Nanobody design against Jonesia glutaredoxin 2

The target is glutaredoxin 2 from Jonesia, possibly a single domain of the full protein.

Target sequence: MAASDALVVLYSRSTCPLCDDARATVERVCRDVGATWTEILIDDSPSLIAAFGEYVPVVEVGGVQQGFWHIDSQRLRRAVERSQPGG

The site combines strand residues Val58 and Val64 through Phe68 with loop residues Arg13, Pro17, Glu54, Tyr55, Trp69 and His70, and helix residues Leu18 and Arg75. The binder is a 119-residue nanobody. Both chains are numbered sequentially, without an antibody numbering scheme.

Starting nanobody: QVQLVESGGGLVQAGGSLRLSCAASGYTDSVDNYGWYRQAPGKERELVAGIQLSNGFIYYADSVKGRFTISRDNAKNTVYLQMNSLKPEDTAVYYCAALVLGGYIRSYWGQGTQVTVSS

Here is the predicted structure of the unmutated complex.
């Protein structure tokens, strides 16, 4: 199981038609608010494929799933701002 | 919970059309997205078309753009997939899914309906 210290996690897979747009949204929002983020390709993890494989892209903030498919940038921003120290 | 029942599949010649229906019941107000997936023998199930209710976002796989149309009748809680200009490569079991975002993703699936496109 890969551990991540990043506040925002984008779960993706190599055959994922919506993942490019989601990555762009996560990158932009996290840059704008100063939040850490990482991307986890699920392709080699049977447990992550079972959890997310049919729903990618999936975005988590602080371990809580905040969106999938089209990632709403304002919703993501609000979730990140609520989860950051000092707010 | 959400129950889904697909109908409208069948055998059709290449170039033909079919309209799939997905009737949703139960706690349908909680549904965030509906999707049509398909699974051909020996392949993974893939998202073919989706509709995100909160913002009206509609997705189509490249292989079906311009030929398939997803739509929803809010009064009947029914999602449709109009499939035109069908090709043998569209042969698959088609599934309707209701996806709920509530801190974690929950999914509800229909039984599937077979679409067979003969050349």
């Amino acid at each position: 199981m890969a551990a991540s210290d990043a506040l925002v996690v984008l779960y993706s897979r190599s055959t994922c038609p919506l993942c490019d747009d989601a990555r762009a949204t996560v990158e932009r929002v996290c840059r704008d608010v100063g939040a850490t983020w990482t991307e986890i390709l699920i392709d080699d993890s049977p447990s992550l494929i079972a959890a997310f494989g049919e729903y990618v892209p999936v975005v988590e903030v602080g371990g809580v799933q905040q969106g999938f498919w089209h990632i709403d940038s304002q919703r993501l921003r609000r979730a990140v701002e609520r989860s950051q120290p000092g707010g | 919970q959400v129950q889904l029942v697909e109908s409208g599949g069948g055998l059709v010649q290449a170039g033909g059309s079919l309209r799939l229906s997905c009737a949703a019941s139960g706690y349908t107000d909680s549904v965030d997205n509906y999707g049509w997936y398909r699974q051909a023998p020996g392949k993974e199930r893939e998202l073919v078309a989706g509709i995100q209710l909160s913002n009206g976002f509609i997705y189509y796989a490249d292989s079906v753009k311009g030929r398939f149309t997803i739509s929803r009748d809010n009064a009947k809680n029914t999602v449709y997939l109009q499939m035109n200009s069908l090709k043998p490569e569209d042969t698959a079991v088609y599934y309707c899914a209701a996806l709920v975002l509530g801190g974690y993703i929950r999914s509800y699936w229909g039984q599937g309906t077979q679409v067979t496109v003969s050349s």

At the start, the binder's CDR3 lies against target Tyr55, Val58 and the stretch from Gln65 to Trp69. CDR1 meets target Phe68 and Trp69, while CDR2 meets Leu18 and His70. Framework Glu44 and Arg45 form salt bridges with target Arg13 and Glu54, respectively. All structures and outcomes here are predictions, untested by experiment.

1. The first variant has serine in place of Tyr34, arginine in place of Asn55, asparagine in place of Leu99 and valine in place of Ile105. It scores far below the starting design, which remains the running best. Binder Leu99 and Ile105 together cover target Tyr55, Val58, Phe68 and Trp69, whereas the variant cannot be placed reliably. Making one polar and shortening the other may undermine this hydrophobic contact, but no edit is isolated.

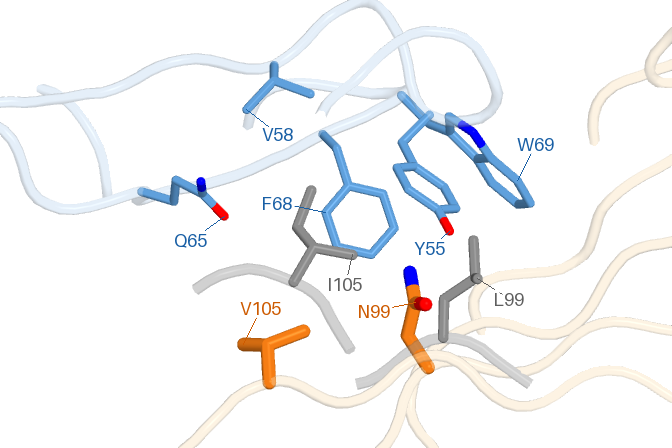
Valine in place of Ile105 and asparagine in place of Leu99 are laid onto the earlier pose, with old side chains gray, new ones orange, and target Tyr55, Val58, Gln65, Phe68 and Trp69 blue. Only one of the repeated predictions is pictured each time, with dashes for its possible hydrogen bonds; some don't hold up in repeat predictions, and the text doesn't count them.

2. Tyrosine in place of Asn33, in CDR1, gives a poorer predicted binder and is dropped. Both side chains rest against target Phe68 and Trp69. Binder Phe57 and Tyr59 gain contact with Trp69 while Leu99 loses it, suggesting that the larger ring rearranges the packing unfavorably.

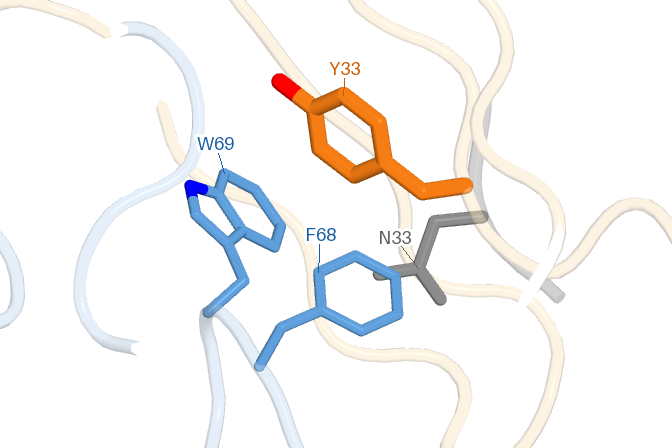
Tyrosine in place of Asn33 is shown with target Phe68 and Trp69.

3. Glycine in place of Ser107, in CDR3, is a predicted gain and becomes the running best. The serine lies against target Tyr55 and hydrogen-bonds to it, while glycine only grazes it. The contacts do not explain the gain, though a more flexible backbone might help the loop settle.

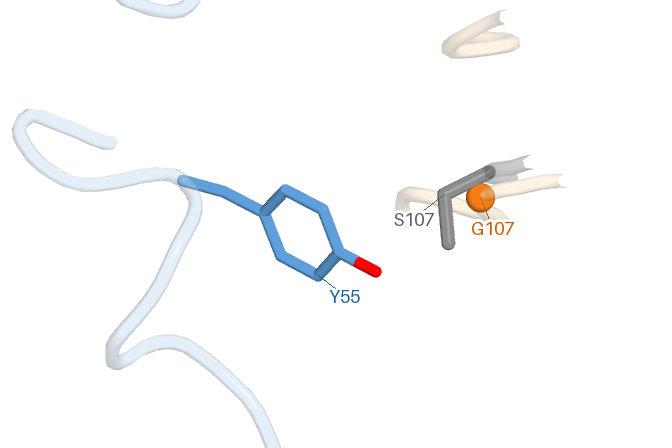
Glycine in place of Ser107 is shown with target Tyr55.

4. With glutamate in place of Leu99 and methionine in place of Gly107, the variant is far inferior by the score. No dependable complex emerges. Glutamate would bring a charge among target Tyr55, Phe68 and Trp69, where shedding water is probably costly, and methionine might crowd Tyr55. Either CDR3 edit could be responsible.

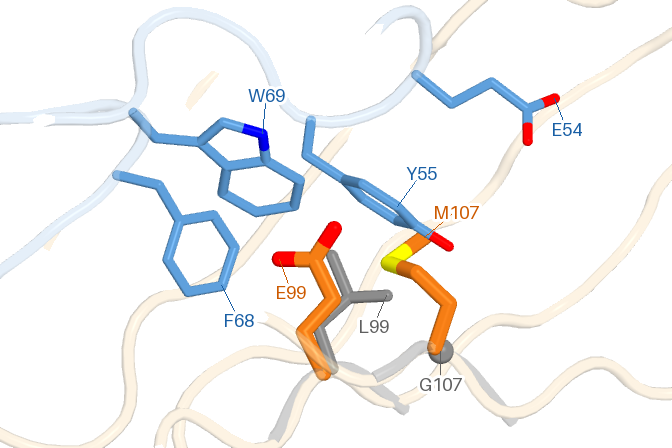
Glutamate in place of Leu99 and methionine in place of Gly107 are laid onto the earlier pose beside target Glu54, Tyr55, Phe68 and Trp69.

5. This variant combines threonine in place of Gly35, tyrosine in place of Phe57, glutamine in place of Gly103 and threonine in place of Ile105. The predicted loss is large, and its position on the target is uncertain. Binder Ile105 contacts target Tyr55, Val58, Gln65 and Phe68, a mostly nonpolar surface that a small polar threonine may cover poorly. The other edits may also contribute.

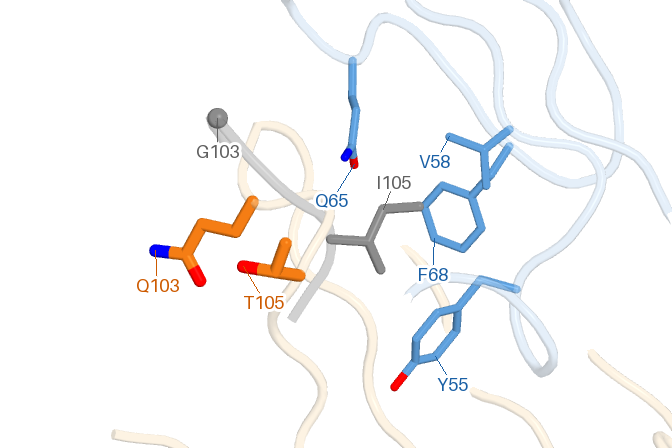
Threonine in place of Ile105 and glutamine in place of Gly103 are laid onto the earlier pose beside target Tyr55, Val58, Gln65 and Phe68.

6. Tyrosine in place of Phe57, made alone, scores below the running best. Either CDR2 ring contacts target Leu18 and His70, but neighboring binder Tyr59 now loses target Pro17. Accommodating the added hydroxyl may shift this part of the binder.

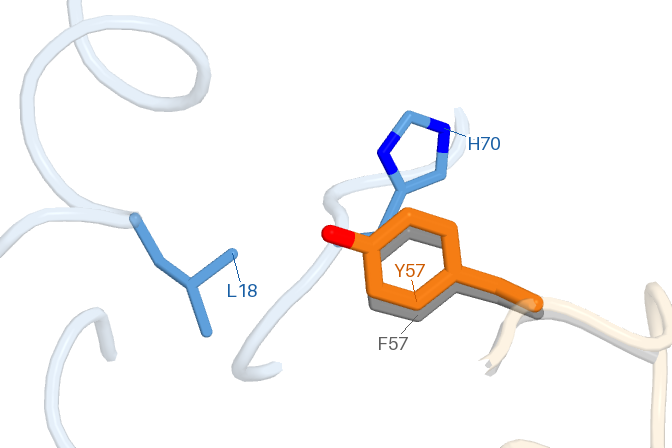
Tyrosine in place of Phe57 appears with target Leu18 and His70.

7. Valine in place of Asn33 is a predicted loss. It keeps the contact with target Phe68 and Trp69, and new hydrogen bonds appear elsewhere. However, framework Tyr37 loses its hydrogen bond to the backbone of target Glu54, and Glu44 its salt bridge with target Arg13. The branched side chain may alter how the whole nanobody sits.

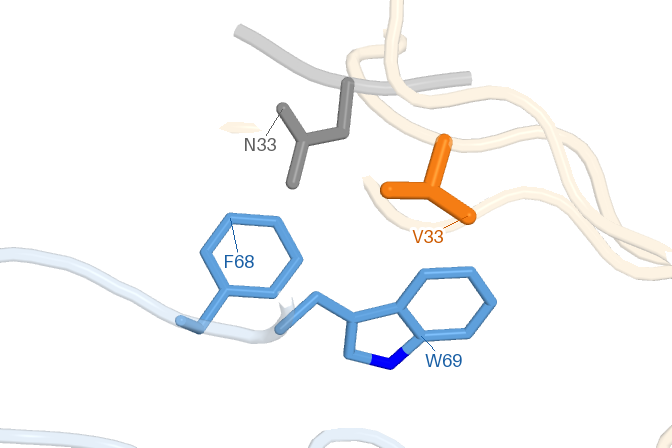
Valine in place of Asn33 appears with target Phe68 and Trp69.

8. Leucine in place of Ile105, in CDR3, is inferior by the score. It still meets target Tyr55 and Phe68 and keeps the backbone hydrogen bond to Gln65, but no longer fits against Val58 or Gln65. Since the two side chains are isomers, shape is the likely cause.

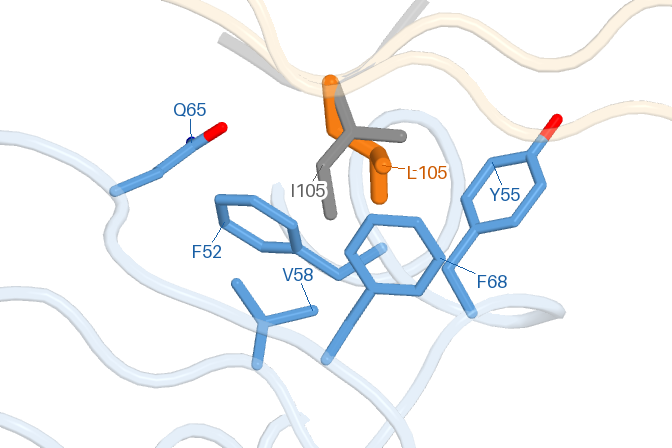
Leucine in place of Ile105 is drawn with target Phe52, Tyr55, Val58, Gln65 and Phe68.

9. Alanine in place of Leu99 makes a much poorer predicted binder. The methyl group touches target Tyr55 and Phe68 but no longer reaches Trp69, and binder Glu44 loses its salt bridge with target Arg13. This single edit suggests that the aromatic cluster needs a substantial side chain to fill it.

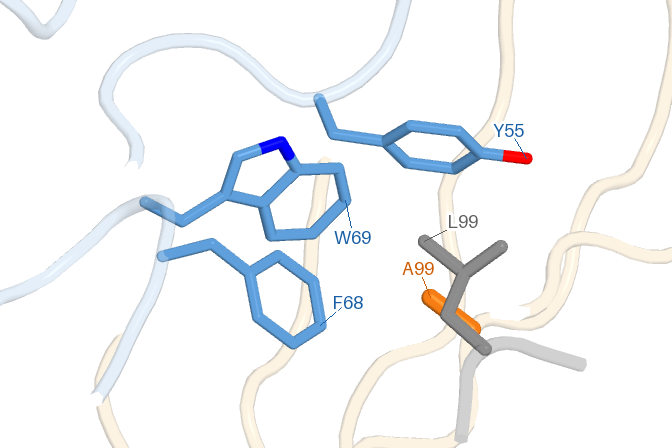
Alanine in place of Leu99 is drawn with target Tyr55, Phe68 and Trp69.

10. Isoleucine in place of Leu99 scores above the running best and is carried forward. Like leucine, it contacts target Tyr55, Phe68 and Trp69. The backbone of binder Gly107 gains a hydrogen bond to target Tyr55, and binder Ile105 trades target Val58 for target Phe52. Branching nearer the backbone may fit the cluster better while preserving hydrophobic bulk.

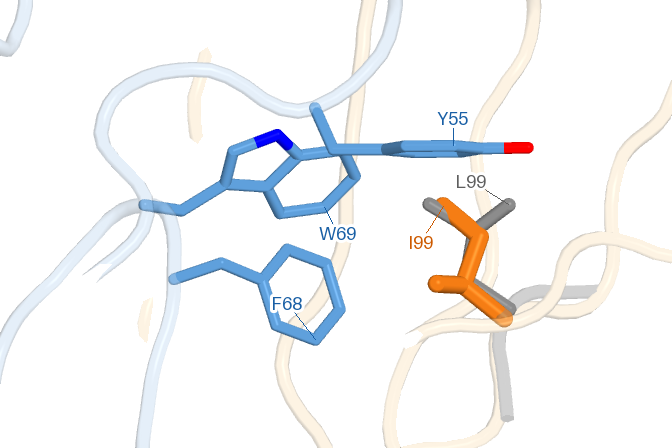
Isoleucine in place of Leu99 is drawn with target Tyr55, Phe68 and Trp69.

11. Serine in place of Asn55, in CDR2, comes with threonine in place of Arg106, in CDR3. The pair is superior by the score, and both edits are kept. The old residues only brush target His70 and Tyr55, respectively, and neither replacement makes a lasting contact. Binder Ile105 returns from target Phe52 to Val58, and binder Gly107 loses its hydrogen bond. The benefit may be indirect, as the contacts offer no clear explanation.

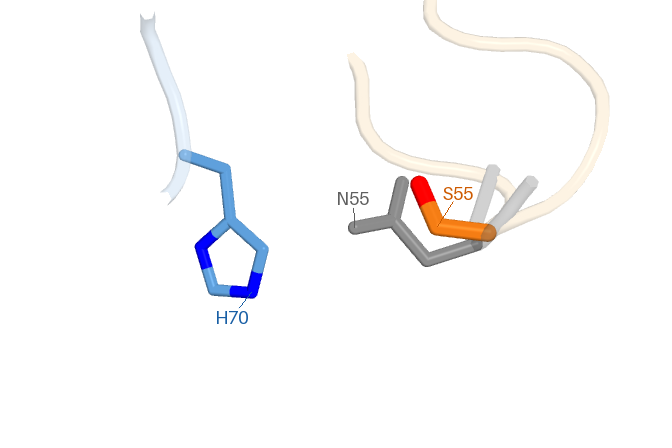
Serine in place of Asn55 is shown with target His70.

12. This variant carries leucine in place of Gly35, leucine in place of Ile51, proline in place of Gly103 and histidine in place of Tyr104. It scores far below the running best and has no trustworthy binding geometry. Binder Gly103 shares a backbone hydrogen bond with target Gln65, while the other three hardly touch the target. Proline cannot donate such a bond, and leucine at 35 might crowd target Trp69, but the cause is unresolved.

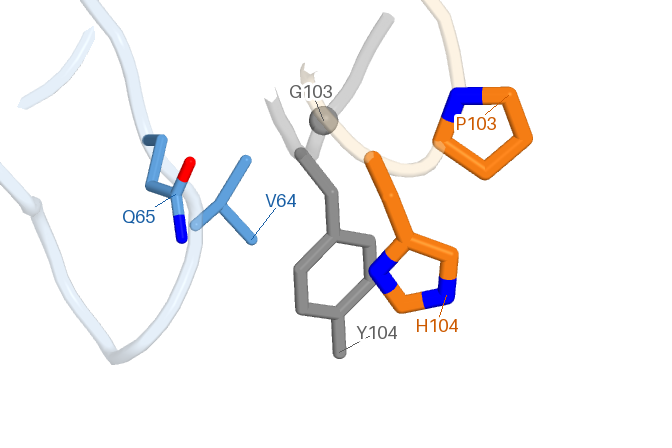
Proline in place of Gly103 and histidine in place of Tyr104 are laid onto the earlier pose beside target Val64 and Gln65.

13. The edits are threonine in place of Asn33, proline in place of Tyr59, phenylalanine in place of Gly103 and leucine in place of Ile105. The variant scores about level with the running best and is not kept. Binder Thr33 and Pro59 pick up target Trp69, Phe103 adds target Val64 while keeping the backbone bond, and Leu105 retains target Val58. Meanwhile, binder positions 59, 99 and 101 lose target Pro17, Trp69 and Phe68, respectively. Gains and losses may cancel.

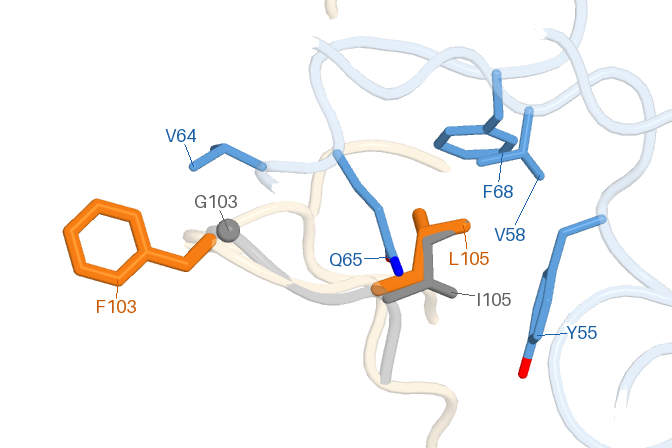
Leucine in place of Ile105 and phenylalanine in place of Gly103 appear with target Tyr55, Val58, Val64, Gln65 and Phe68.

14. This variant has serine in place of Asp32, glutamate in place of Gln52, tryptophan in place of Phe57 and glutamine in place of Gly102. It is a better predicted binder and becomes the running best. Binder Trp57 keeps target Leu18 and His70 and adds Trp69. Binder Glu52 gives up the glutamine's contact with target Trp69 and its hydrogen bond to the Phe68 backbone. Binder Ser32 only skims target Phe68, and Gln102 has no consistent contact. The broader indole ring is a plausible contributor, although it is not tested alone.

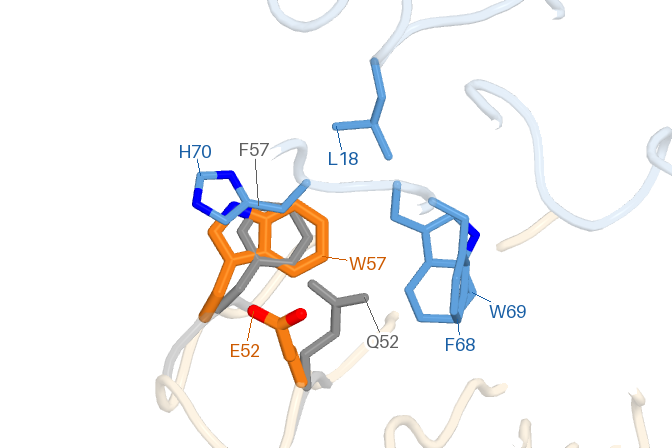
Tryptophan in place of Phe57 and glutamate in place of Gln52 appear with target Leu18, Phe68, Trp69 and His70.

15. Tyrosine in place of Glu52, together with glutamine in place of Leu101, brings a large predicted loss. Binder Tyr52 gains contact with target Trp69 and a hydrogen bond to the Phe68 backbone. In CDR3, Gln101 keeps target Phe68 but loses Gln65, and binder Gly103 loses its backbone bond to Gln65. A looser hold on this strand may outweigh the new contacts, though the edits cannot be separated.

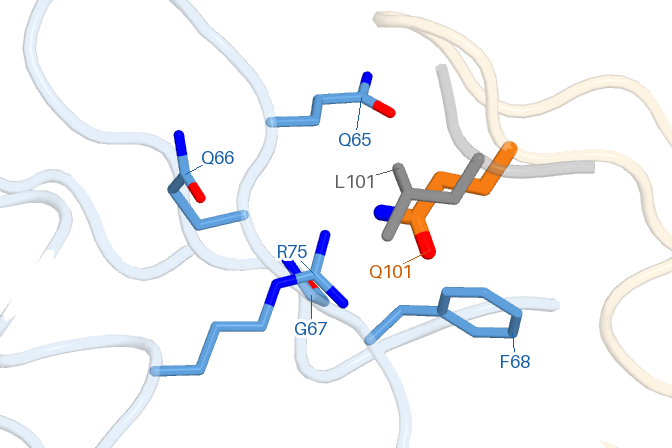
Glutamine in place of Leu101 is shown with target Gln65, Gln66, Gly67, Phe68 and Arg75.

16. Proline in place of Gly103 and leucine in place of Ile105 leave the score about unchanged, so the running best stands. Binder Pro103 loses the backbone hydrogen bond with target Gln65, but binder Gln102 now bonds to that backbone, possibly compensating. Binder Leu105 keeps target Tyr55, Val58 and Phe68 and also presses against target Phe52 and Gln65. Retaining Val58 may help explain why leucine is tolerated here and in variant 13, unlike in variant 8.

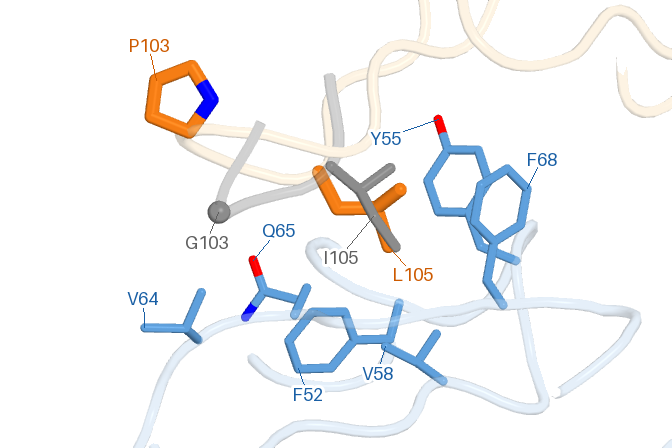
Leucine in place of Ile105 and proline in place of Gly103 are shown with target Phe52, Tyr55, Val58, Val64, Gln65 and Phe68.

The overall best is variant 14, which scores far above the start and has a confidently predicted interface. It carries Ser32, Glu52, Ser55, Trp57, Ile99, Gln102, Thr106 and Gly107.

Final nanobody: QVQLVESGGGLVQAGGSLRLSCAASGYTDSVSNYGWYRQAPGKERELVAGIELSSGWIYYADSVKGRFTISRDNAKNTVYLQMNSLKPEDTAVYYCAAIVLQGYITGYWGQGTQVTVSS

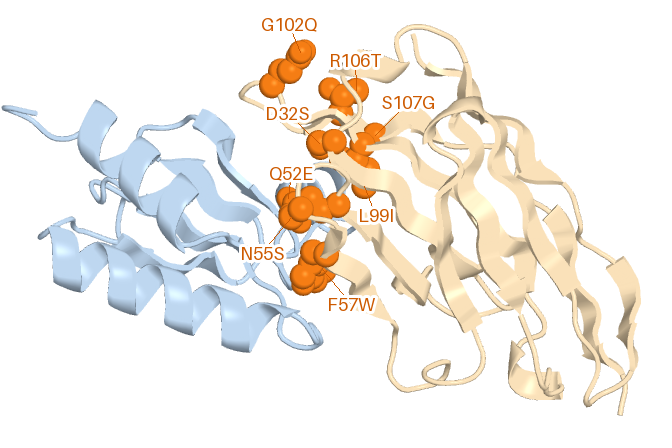
The final complex has the target in pale blue and the binder in pale orange, with side chains that differ from the start as orange spheres.

The predictions favor a binder whose CDR3 covers target Tyr55, Val58, Phe68 and Trp69 with sizeable aliphatic side chains. Isoleucine does best among the residues tried at 99, and at 105 it beats leucine in the only isolated comparison. The favored design also keeps Leu101 against target Gln65 and Phe68, with hydrogen bonds from the CDR3 backbone to Gln65.

Around this core, the predictions favor Asn33 over tyrosine or valine, and glycine over serine at 107. In CDR2, aromatic Trp57 and Tyr59 together cover target Pro17, Leu18, Trp69 and His70. The framework contacts are never varied: Tyr37, Arg45 and Trp109 meet target Glu54, Glu44 pairs with target Arg13, and Leu47 rests on target Trp69.

The predictions argue against alanine at binder position 99 and tyrosine at 57. Polar replacements at 99, 101 or 105, and larger residues in place of Gly35, also accompany large predicted losses, though only in combination with other edits.